# Fitting an antibody to the helix and strand of a UPF0102 protein

An antibody at this site faced a mixed chemical problem. A helix and a neighbouring strand offered isoleucine and leucine side chains to cover, but among them lay amides and charged groups, which are costly to take out of water unless they find new partners. The target was the UPF0102 protein B0I18_103170, from Bacteroidota, and the binder was an antibody Fv.

Target sequence: MSKHNELGKNGEILACQFLINKGHTIIATNYRSGHREIDIISLDGAILVFSEIKARSGYQFGFPEEAVHYRKQQHLKEAAMAYLEANDSEQPIRFDVIAILIKAGKAAEIVHFEDAFY

Starting design: VH: EVQLVESGGGLVQPGGSLRLSCAASGFTFDDHTDNWVRQAPGKGLEWVGEIKSKANGYTTHYAESVKGRFTISRDDSKNSLYLQMNSLKTEDTAVYYCARKEQPIVENGRVVSGPFPWGQGTTVTVSS VL: DIVMTQTPLSLSVTPGQPASISCKSSQSNLSDILSLFLNWVLQKPGQSPQRLIYEGSKRDSGVPDRFSGSGSGTDFTLKISRVEAEDVGVYYCMQSLIPLTFGQGTKLEIK

Structure prediction before any mutation:
């Protein structure tokens, strides 16, 4: 049984539109490899991008400064390797973080951290 | 809210030029993508092109059938969208609509599509 | 890069009978989010297009409840539970996730 974080799902949808507006081509959303997930897989020109989406709501100012924890980074890398093997991809890759602060009625601020970890 | 009104259509000879305008009224946020859509007589709707918001660099994209001949621009201070059409062909004969894609919003805990108003259309006829 | 394929391209319906229109997307890898950006647009004779359904299933303001949208993934359906004379026109599915793409249109006529 999976539970959906409504805030997290809203963030992923907004991030997809944000990336499309920046010129990315969305390849997949909610990609799964075993128990590991990738929120968004996209193309930024020739670069295959694996994005982690972090969404917050409420009355706080600013975005969380939280890095992607080491274990999550490893899970993402493993899922990315599985994707690359399944698709015989040899493209250069990048791991991004998209932070979204959602306020009353719409996304108030989106910050895109390109190449956020290796 | 947002209302769109196209103007500038008319009769023009092949090889000629024409500039269409789309004036928006009503309140809107600036982060929207504006589109031109056309419909030839007796045909379906065909996307012509788009222009993204200032935040996305006013980037434009065009249907292959009009690339190199048509140019989309916008003037946010006048809340206006433009289509410059050059080297017109008879197959460009159509009613031209502007349509505005507003950004999605969060409503009642869910992401929802924003408004998507259409104008009334302006007719371009390209014939000898 | 999305192709939207409508079937049928033409319908002739007796008043009071139901009608159903299918729209299929060529892009299965976007299926999780496509419904949020899936629209149905009606163009009545002599008029500009007007949105009927957005987010795959939500009726726009003023749209009668005999219109319903459904579907997910790549497959979407517009249904009219009981066709009336005022429903004549051409119905388009349209995606707005990336640059706008329209289906071919389905002309609905009264028999």
């Amino acid at each position: 049984m999976s539970k959906h974080n409504e805030l997290g799902k809203n963030g992923e949808i907004l991030a997809c539109q944000f990336l499309i507006n920046k010129g990315h081509t969305i390849i997949a959303t909610n990609y799964r490899s075993g128990h590991r997930e990738i929120d968004i897989i996209s193309l930024d020109g020739a670069i295959l991008v694996f994005s982690e989406i972090k969404a917050r709501s409420g009355y706080q100012f600013g975005f969380p400064e939280e890095a992607v924890h080491y274990r999550k980074q490893q899970h993402l890398k493993e899922a990315a390797m599985a994707y690359l093997e399944a698709n015989d991809s040899e493209q250069p890759i990048r791991f991004d973080v998209i932070a979204i602060l959602i306020k009353a009625g719409k996304a108030a601020e989106i910050v895109h951290f390109e190449d956020a970890f290796y | 809210e947002v209302q769109l009104v196209e103007s500038g259509g008319g009769l023009v000879q092949p090889g000629g030029s024409l500039r269409l305008s789309c004036a928006a009224s009503g309140f809107t946020f600036d982060d929207h993508t504006d589109n031109w859509v056309r419909q030839a007589p007796g045909k379906g709707l065909e996307w012509v092109g788009e222009i993204k918001s200032k935040a996305n660099g006013y980037t434009t994209h065009y249907a292959e059938s009009v690339k190199g001949r048509f140019t989309i621009s916008r003037d946010d201070s006048k809340n206006s969208l433009y289509l410059q059409m050059n080297s017109l062909k008879t197959e460009d004969t159509a009613v031209y609509y502007c349509a505005r894609k507003e950004q999605p919003i969060v409503e009642n805990g869910r992401v929802v599509s924003g408004p998507f108003p259409w104008g009334q259309g302006t007719t371009v006829t390209v014939s000898s | 890069d999305i192709v939207m394929t409508q079937t049928p391209l033409s319908l002739s319906v007796t008043p009071g009978q139901p009608a159903s229109i299918s729209c299929k997307s060529s892009q299965s890898n976007l299926s999780d989010i496509l419904s949020l950006f899936l629209n149905w647009v009606l163009q009545k004779p002599g008029q500009s297009p007007q949105r009927l359904i957005y987010e795959g299933s939500k009726r726009d303001s003023g749209v009668p409840d005999r219109f319903s949208g459904s579907g997910s993934g790549t497959d979407f359906t517009l249904k009219i539970s009981r066709v009336e004379a005022e429903d004549v026109g051409v119905y388009y599915c349209m995606q707005s996730l990336i640059p706008l793409t329209f289906g071919q249109g389905t002309k609905l006529e009264i028999k």

Every structure and outcome here was predicted by computer, and none was checked by experiment. Residues were numbered sequentially along each chain, without an antibody numbering scheme. Each variant was made from, and compared with, the best design up to that point, which I will call the parent sequence.

## The light-chain contacts with strand and helix

Predicted binding of the target deteriorated after the light-chain replacement D32N. In CDR-L1, the aspartate had hydrogen-bonded to T29 on the target's strand. Asparagine kept the size but removed the charge, which may have weakened that bond, although the variant gave no reliable pose in which to check.

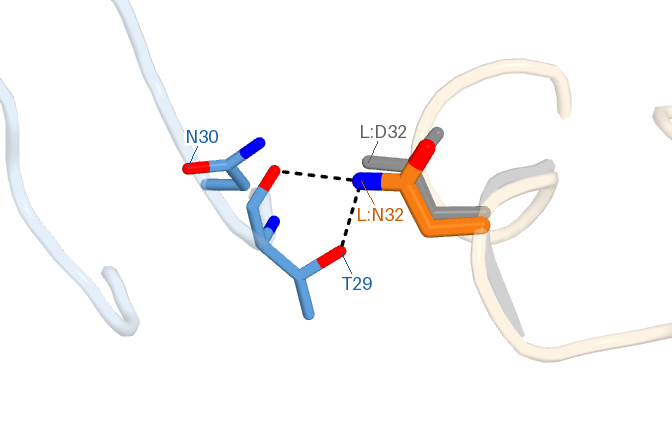
Light-chain D32N beside target T29 and N30, with the old side chain gray, the new one orange and target residues blue. Each close-up shows one of several predicted models, with close polar atoms joined by dashes; only those that persist from model to model count as bonds in the text.

Benchmarked against the parent sequence, the light-chain L97F variant ranked lower for predicted binding. This CDR-L3 leucine had rested against I20 on the target's helix. The phenylalanine could not be placed with confidence, so we can only suspect that a rigid ring fitted there less well.

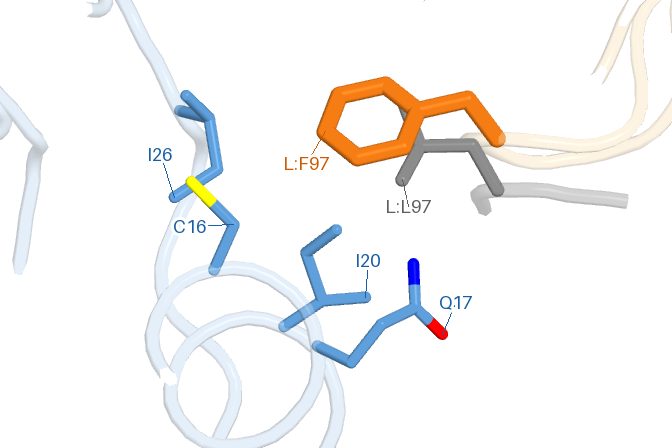
Light-chain L97F with target C16, Q17, I20 and I26.

## CDR-H3 and the light-chain loops along the site

Computed scoring of heavy-chain V111I placed it below the parent sequence. In CDR-H3, the valine had nestled against target N10, I13 and L14, with a backbone hydrogen bond to N10. The variant's arrangement was uncertain, but one extra carbon may have been too much for that spot.

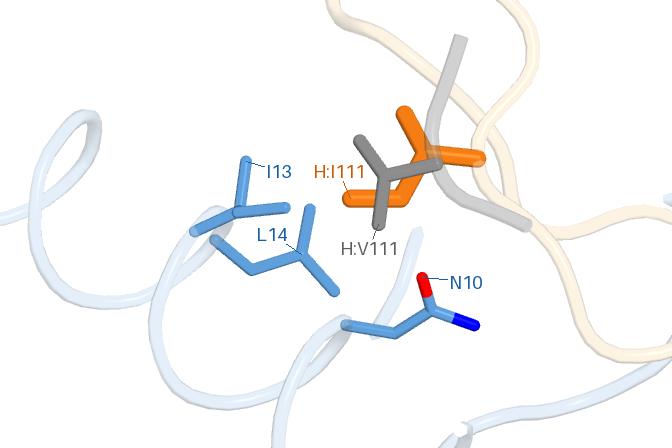
Heavy-chain V111I with target N10, I13 and L14.

Against the target, light-chain D32S made for a worse predicted binder. Serine can form hydrogen bonds, but it is neutral and shorter than aspartate, and perhaps served target T29 less well. No dependable structure emerged to settle the matter.

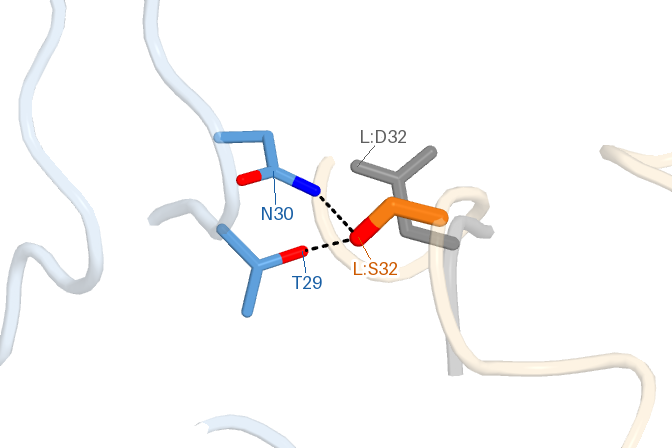
Light-chain D32S near target T29 and N30.

For this binder, heavy-chain V106T was predicted to hinder binding. The CDR-H3 valine had leaned on target I102 and shared a backbone-to-backbone hydrogen bond with target G105. Threonine's contacts were unresolved. Since its shape is so similar, a plausible cost was bringing a hydroxyl up to a nonpolar surface.

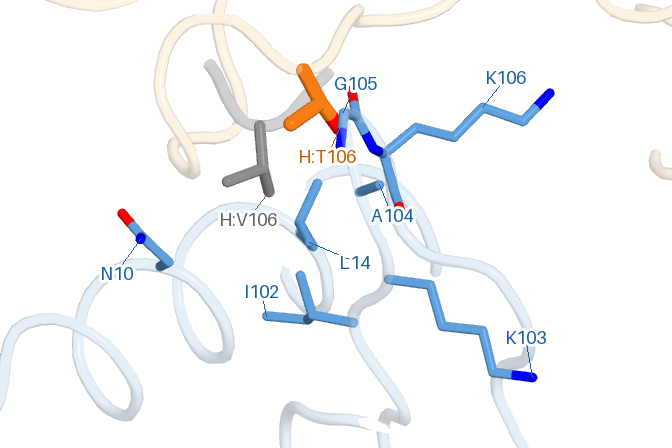
Heavy-chain V106T laid onto the parent's pose, with target residues including L14, I102 and G105.

With light-chain S96M, the binder was expected to grip the target about the same. Serine at this CDR-L3 position only grazed target Q17, and the longer methionine did no more. The parent sequence kept its serine.

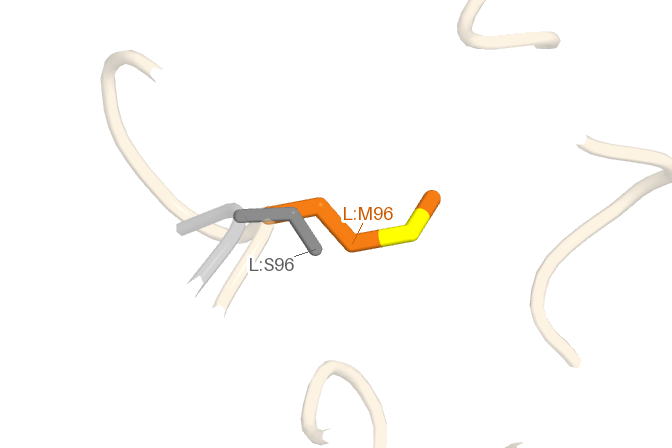
Light-chain S96M, with no target residue near enough to be drawn.

After heavy-chain R110G, modelled binding deteriorated. The CDR-H3 arginine had formed a salt bridge with E6 on the target's helix. Glycine removed the charge and may also have loosened the loop; without a trustworthy pose, those effects could not be separated. The starting design was still the parent sequence.

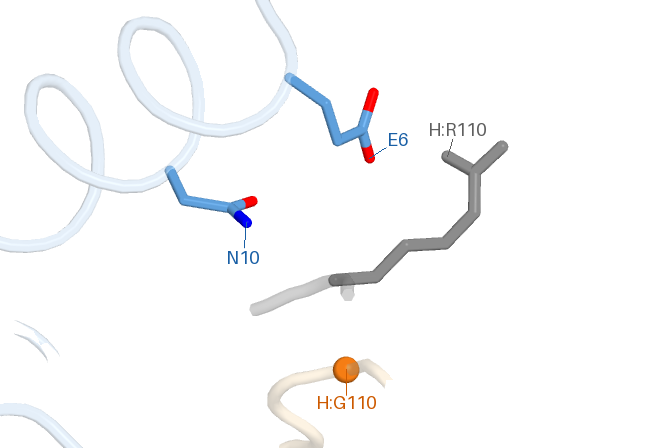
Heavy-chain R110G laid onto the parent's pose, beside target E6 and N10.

## Around target I26 and Q17

Set against the parent sequence, the light-chain L30F variant ranked higher for predicted binding and was carried forward. Both leucine and phenylalanine lay against I26 on the target's strand, where the broader ring probably covered the nonpolar surface better.

Its CDR-L1 neighbours adjusted too. Light-chain N29 traded a hydrogen bond to the backbone of target I27 for a backbone-to-backbone bond with target T29, and light-chain D32 gained a hydrogen bond to target N30. Some of the benefit may therefore have come from how the whole loop sat.

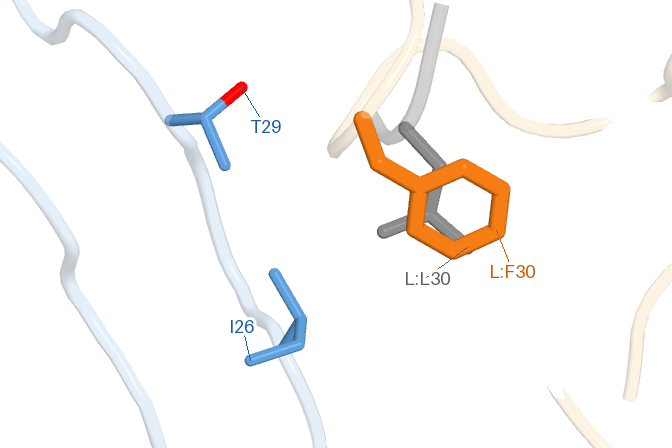
Light-chain L30F with target I26 and T29.

Scoring of heavy-chain Q103M put its predicted binding above that of the parent sequence, and this replacement was kept as well. The CDR-H3 glutamine had found no consistent partner, whereas methionine settled against target Q17 and F18. A flexible, nonpolar chain apparently suited this stretch of the target. The gain came despite two lost hydrogen bonds, from heavy-chain V106 to target G105 and from light-chain D32 to target N30.

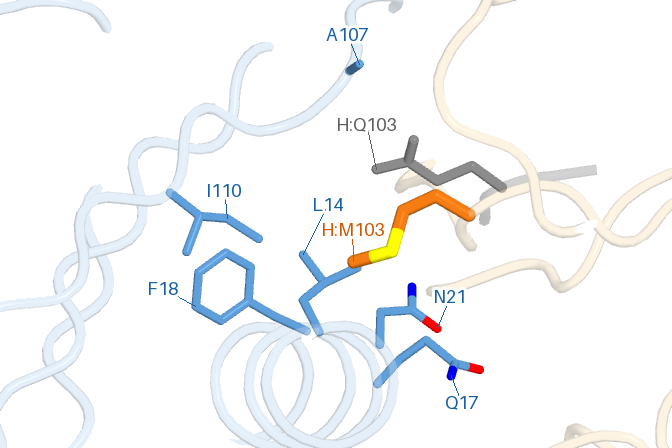
Heavy-chain Q103M among target residues including L14, Q17, F18 and N21.

Light-chain I98Y made for a worse binder in the prediction. The CDR-L3 isoleucine had contacted target I20. Tyrosine kept that contact, reached target I26 and hydrogen-bonded to its backbone, while light-chain N29 recovered its bond to the backbone of target I27. But light-chain D32 lost its bond to target T29, which suggested that accommodating the ring cost more elsewhere than it earned locally.

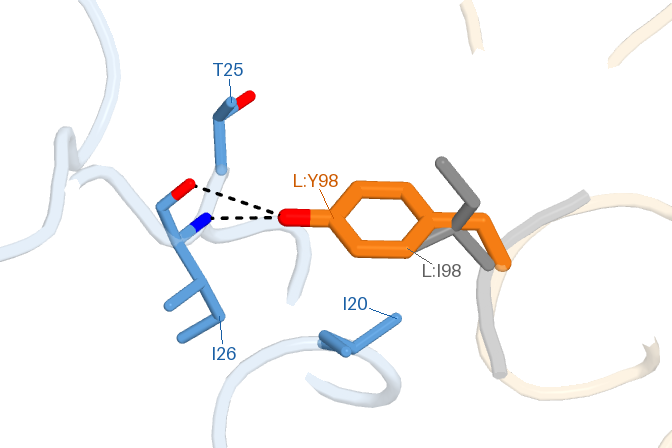
Light-chain I98Y with target I20, T25 and I26.

## CDR-L1 between strand and helix

For this binder, light-chain D32Q severely hindered computed binding. Aspartate had held its hydrogen bond to target T29, while glutamine could not be positioned reliably. Losing the charge and adding length may together have upset the local geometry, though the contacts could not explain the size of the drop.

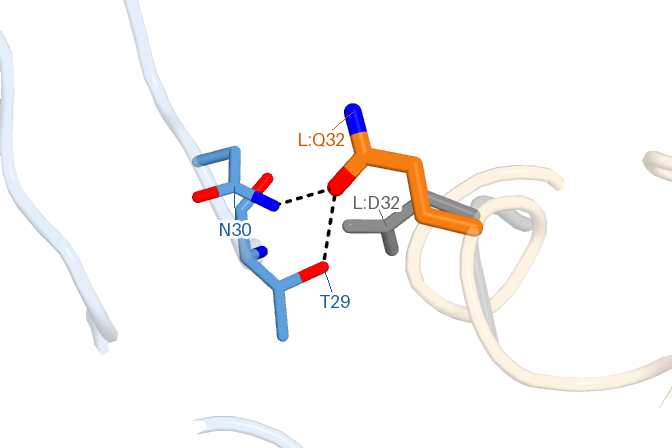
Light-chain D32Q beside target T29 and N30.

With light-chain L36F, the binder was predicted to grip the target better, and this variant became the parent sequence. Like the leucine, phenylalanine sat against I13 on the target's helix, perhaps covering it more fully. Light-chain I33 picked up contact with target E12, and heavy-chain V111 gained a backbone hydrogen bond to target N10 while leaving target I13.

Heavy-chain M103 also left target F18, and light-chain L97 lost a backbone hydrogen bond to target Q17. The improvement thus accompanied a rearrangement across both chains.

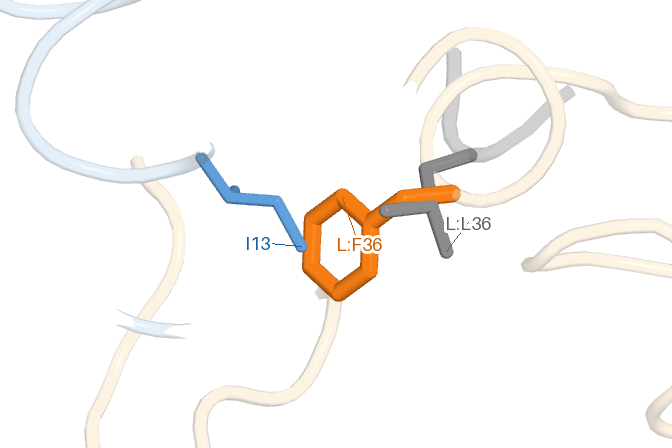
Light-chain L36F with target I13.

## The margins of CDR-H3 and CDR-L3

Predicted binding deteriorated after heavy-chain E107T. The glutamate had made no lasting contact with the target, and threonine merely brushed G105 in a target loop. Light-chain I98 even regained contact with target I20. These changes did not account for the decline.

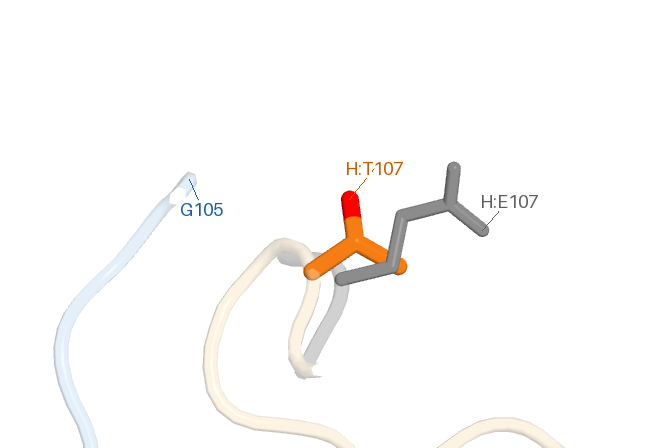
Heavy-chain E107T near target G105.

Compared with the parent sequence, the light-chain S96Y variant ranked lower for modelled binding. Tyrosine, like serine, scarcely reached target Q17. Elsewhere, heavy-chain K52 moved its hydrogen bond from target N21 to the backbone of target I20, and light-chain N29 lost a backbone hydrogen bond to target T29. Since methionine had been tolerated in an earlier parent, the trouble may have been a rigid ring nudging the surrounding loops.

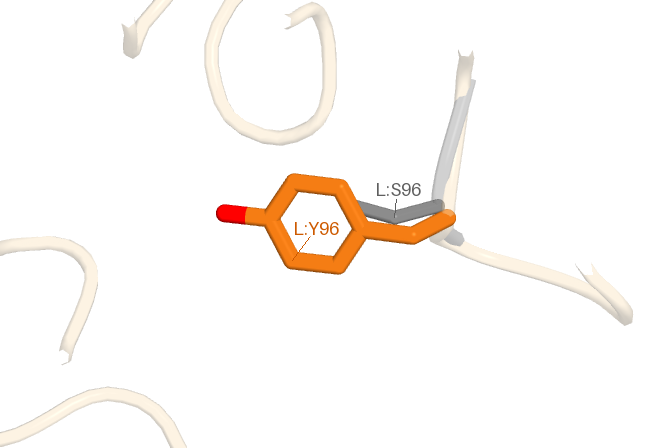
Light-chain S96Y, with no target residue close enough to show.

## CDR-L1 beside target E12

Computed scoring placed light-chain D32H below the parent sequence. Here the aspartate had a backbone hydrogen bond to target K9 and its bond to target T29, but lay close to the like-charged target E12. Histidine removed that repulsion, hydrogen-bonded to E12 and touched target N30. It also gave up the bonds to K9 and T29, which were probably worth more.

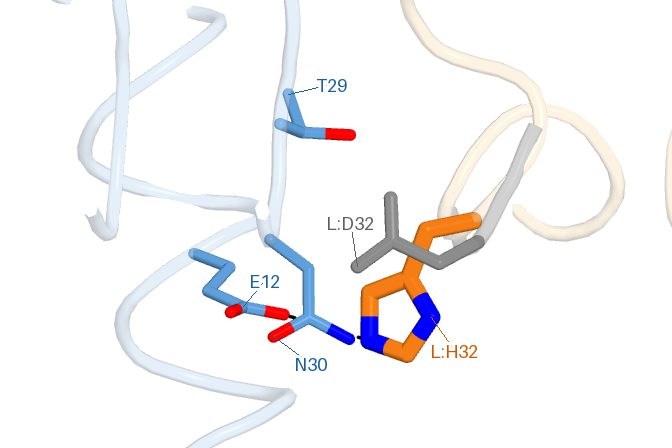
Light-chain D32H with target E12, T29 and N30.

## The interface as a whole

The best design carried light-chain L30F, heavy-chain Q103M and light-chain L36F. It ranked far above the start for predicted binding, and its interface was modelled with moderate confidence.

Final design: VH: EVQLVESGGGLVQPGGSLRLSCAASGFTFDDHTDNWVRQAPGKGLEWVGEIKSKANGYTTHYAESVKGRFTISRDDSKNSLYLQMNSLKTEDTAVYYCARKEMPIVENGRVVSGPFPWGQGTTVTVSS VL: DIVMTQTPLSLSVTPGQPASISCKSSQSNFSDILSFFLNWVLQKPGQSPQRLIYEGSKRDSGVPDRFSGSGSGTDFTLKISRVEAEDVGVYYCMQSLIPLTFGQGTKLEIK

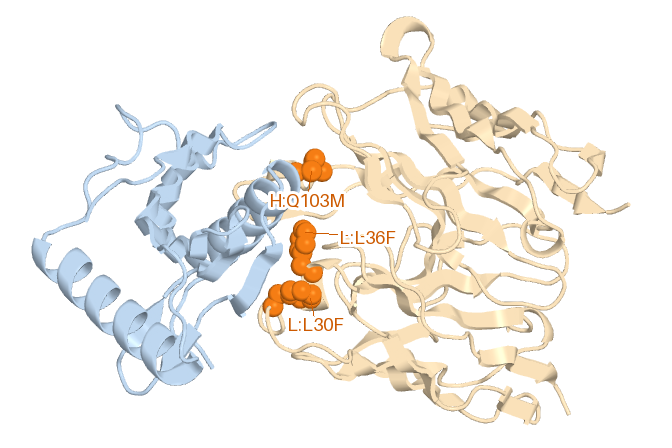
The whole final complex, with the target pale blue, the binder pale orange and side chains that differ from the start as orange spheres.

So what did this target want? The predictions favored nonpolar cover at particular places: phenylalanine at light-chain positions 30 and 36, against target I26 and I13, and methionine at heavy-chain position 103, against target Q17. They favored keeping aliphatic side chains at light-chain L97 and I98 near target I20, at heavy-chain V106 against target I102 and A108, and at heavy-chain V111 against target N10 and L14.

Among polar positions, they preferred aspartate at light-chain position 32, bonded to target T29, over every alternative tried, and arginine over glycine at heavy-chain position 110. That arginine still touched target E6 in the final model, though no longer through a salt bridge. Heavy-chain K52 and K101 hydrogen-bonded to target N21 and Q17, and light-chain N29 to the target's strand, but these positions were never varied.

The predictions argued against aromatic rings at light-chain positions 96 to 98, extra bulk at heavy-chain position 111, and threonine at heavy-chain position 106 or 107. They also disfavored variants that won new contacts while giving up the bond between light-chain D32 and target T29.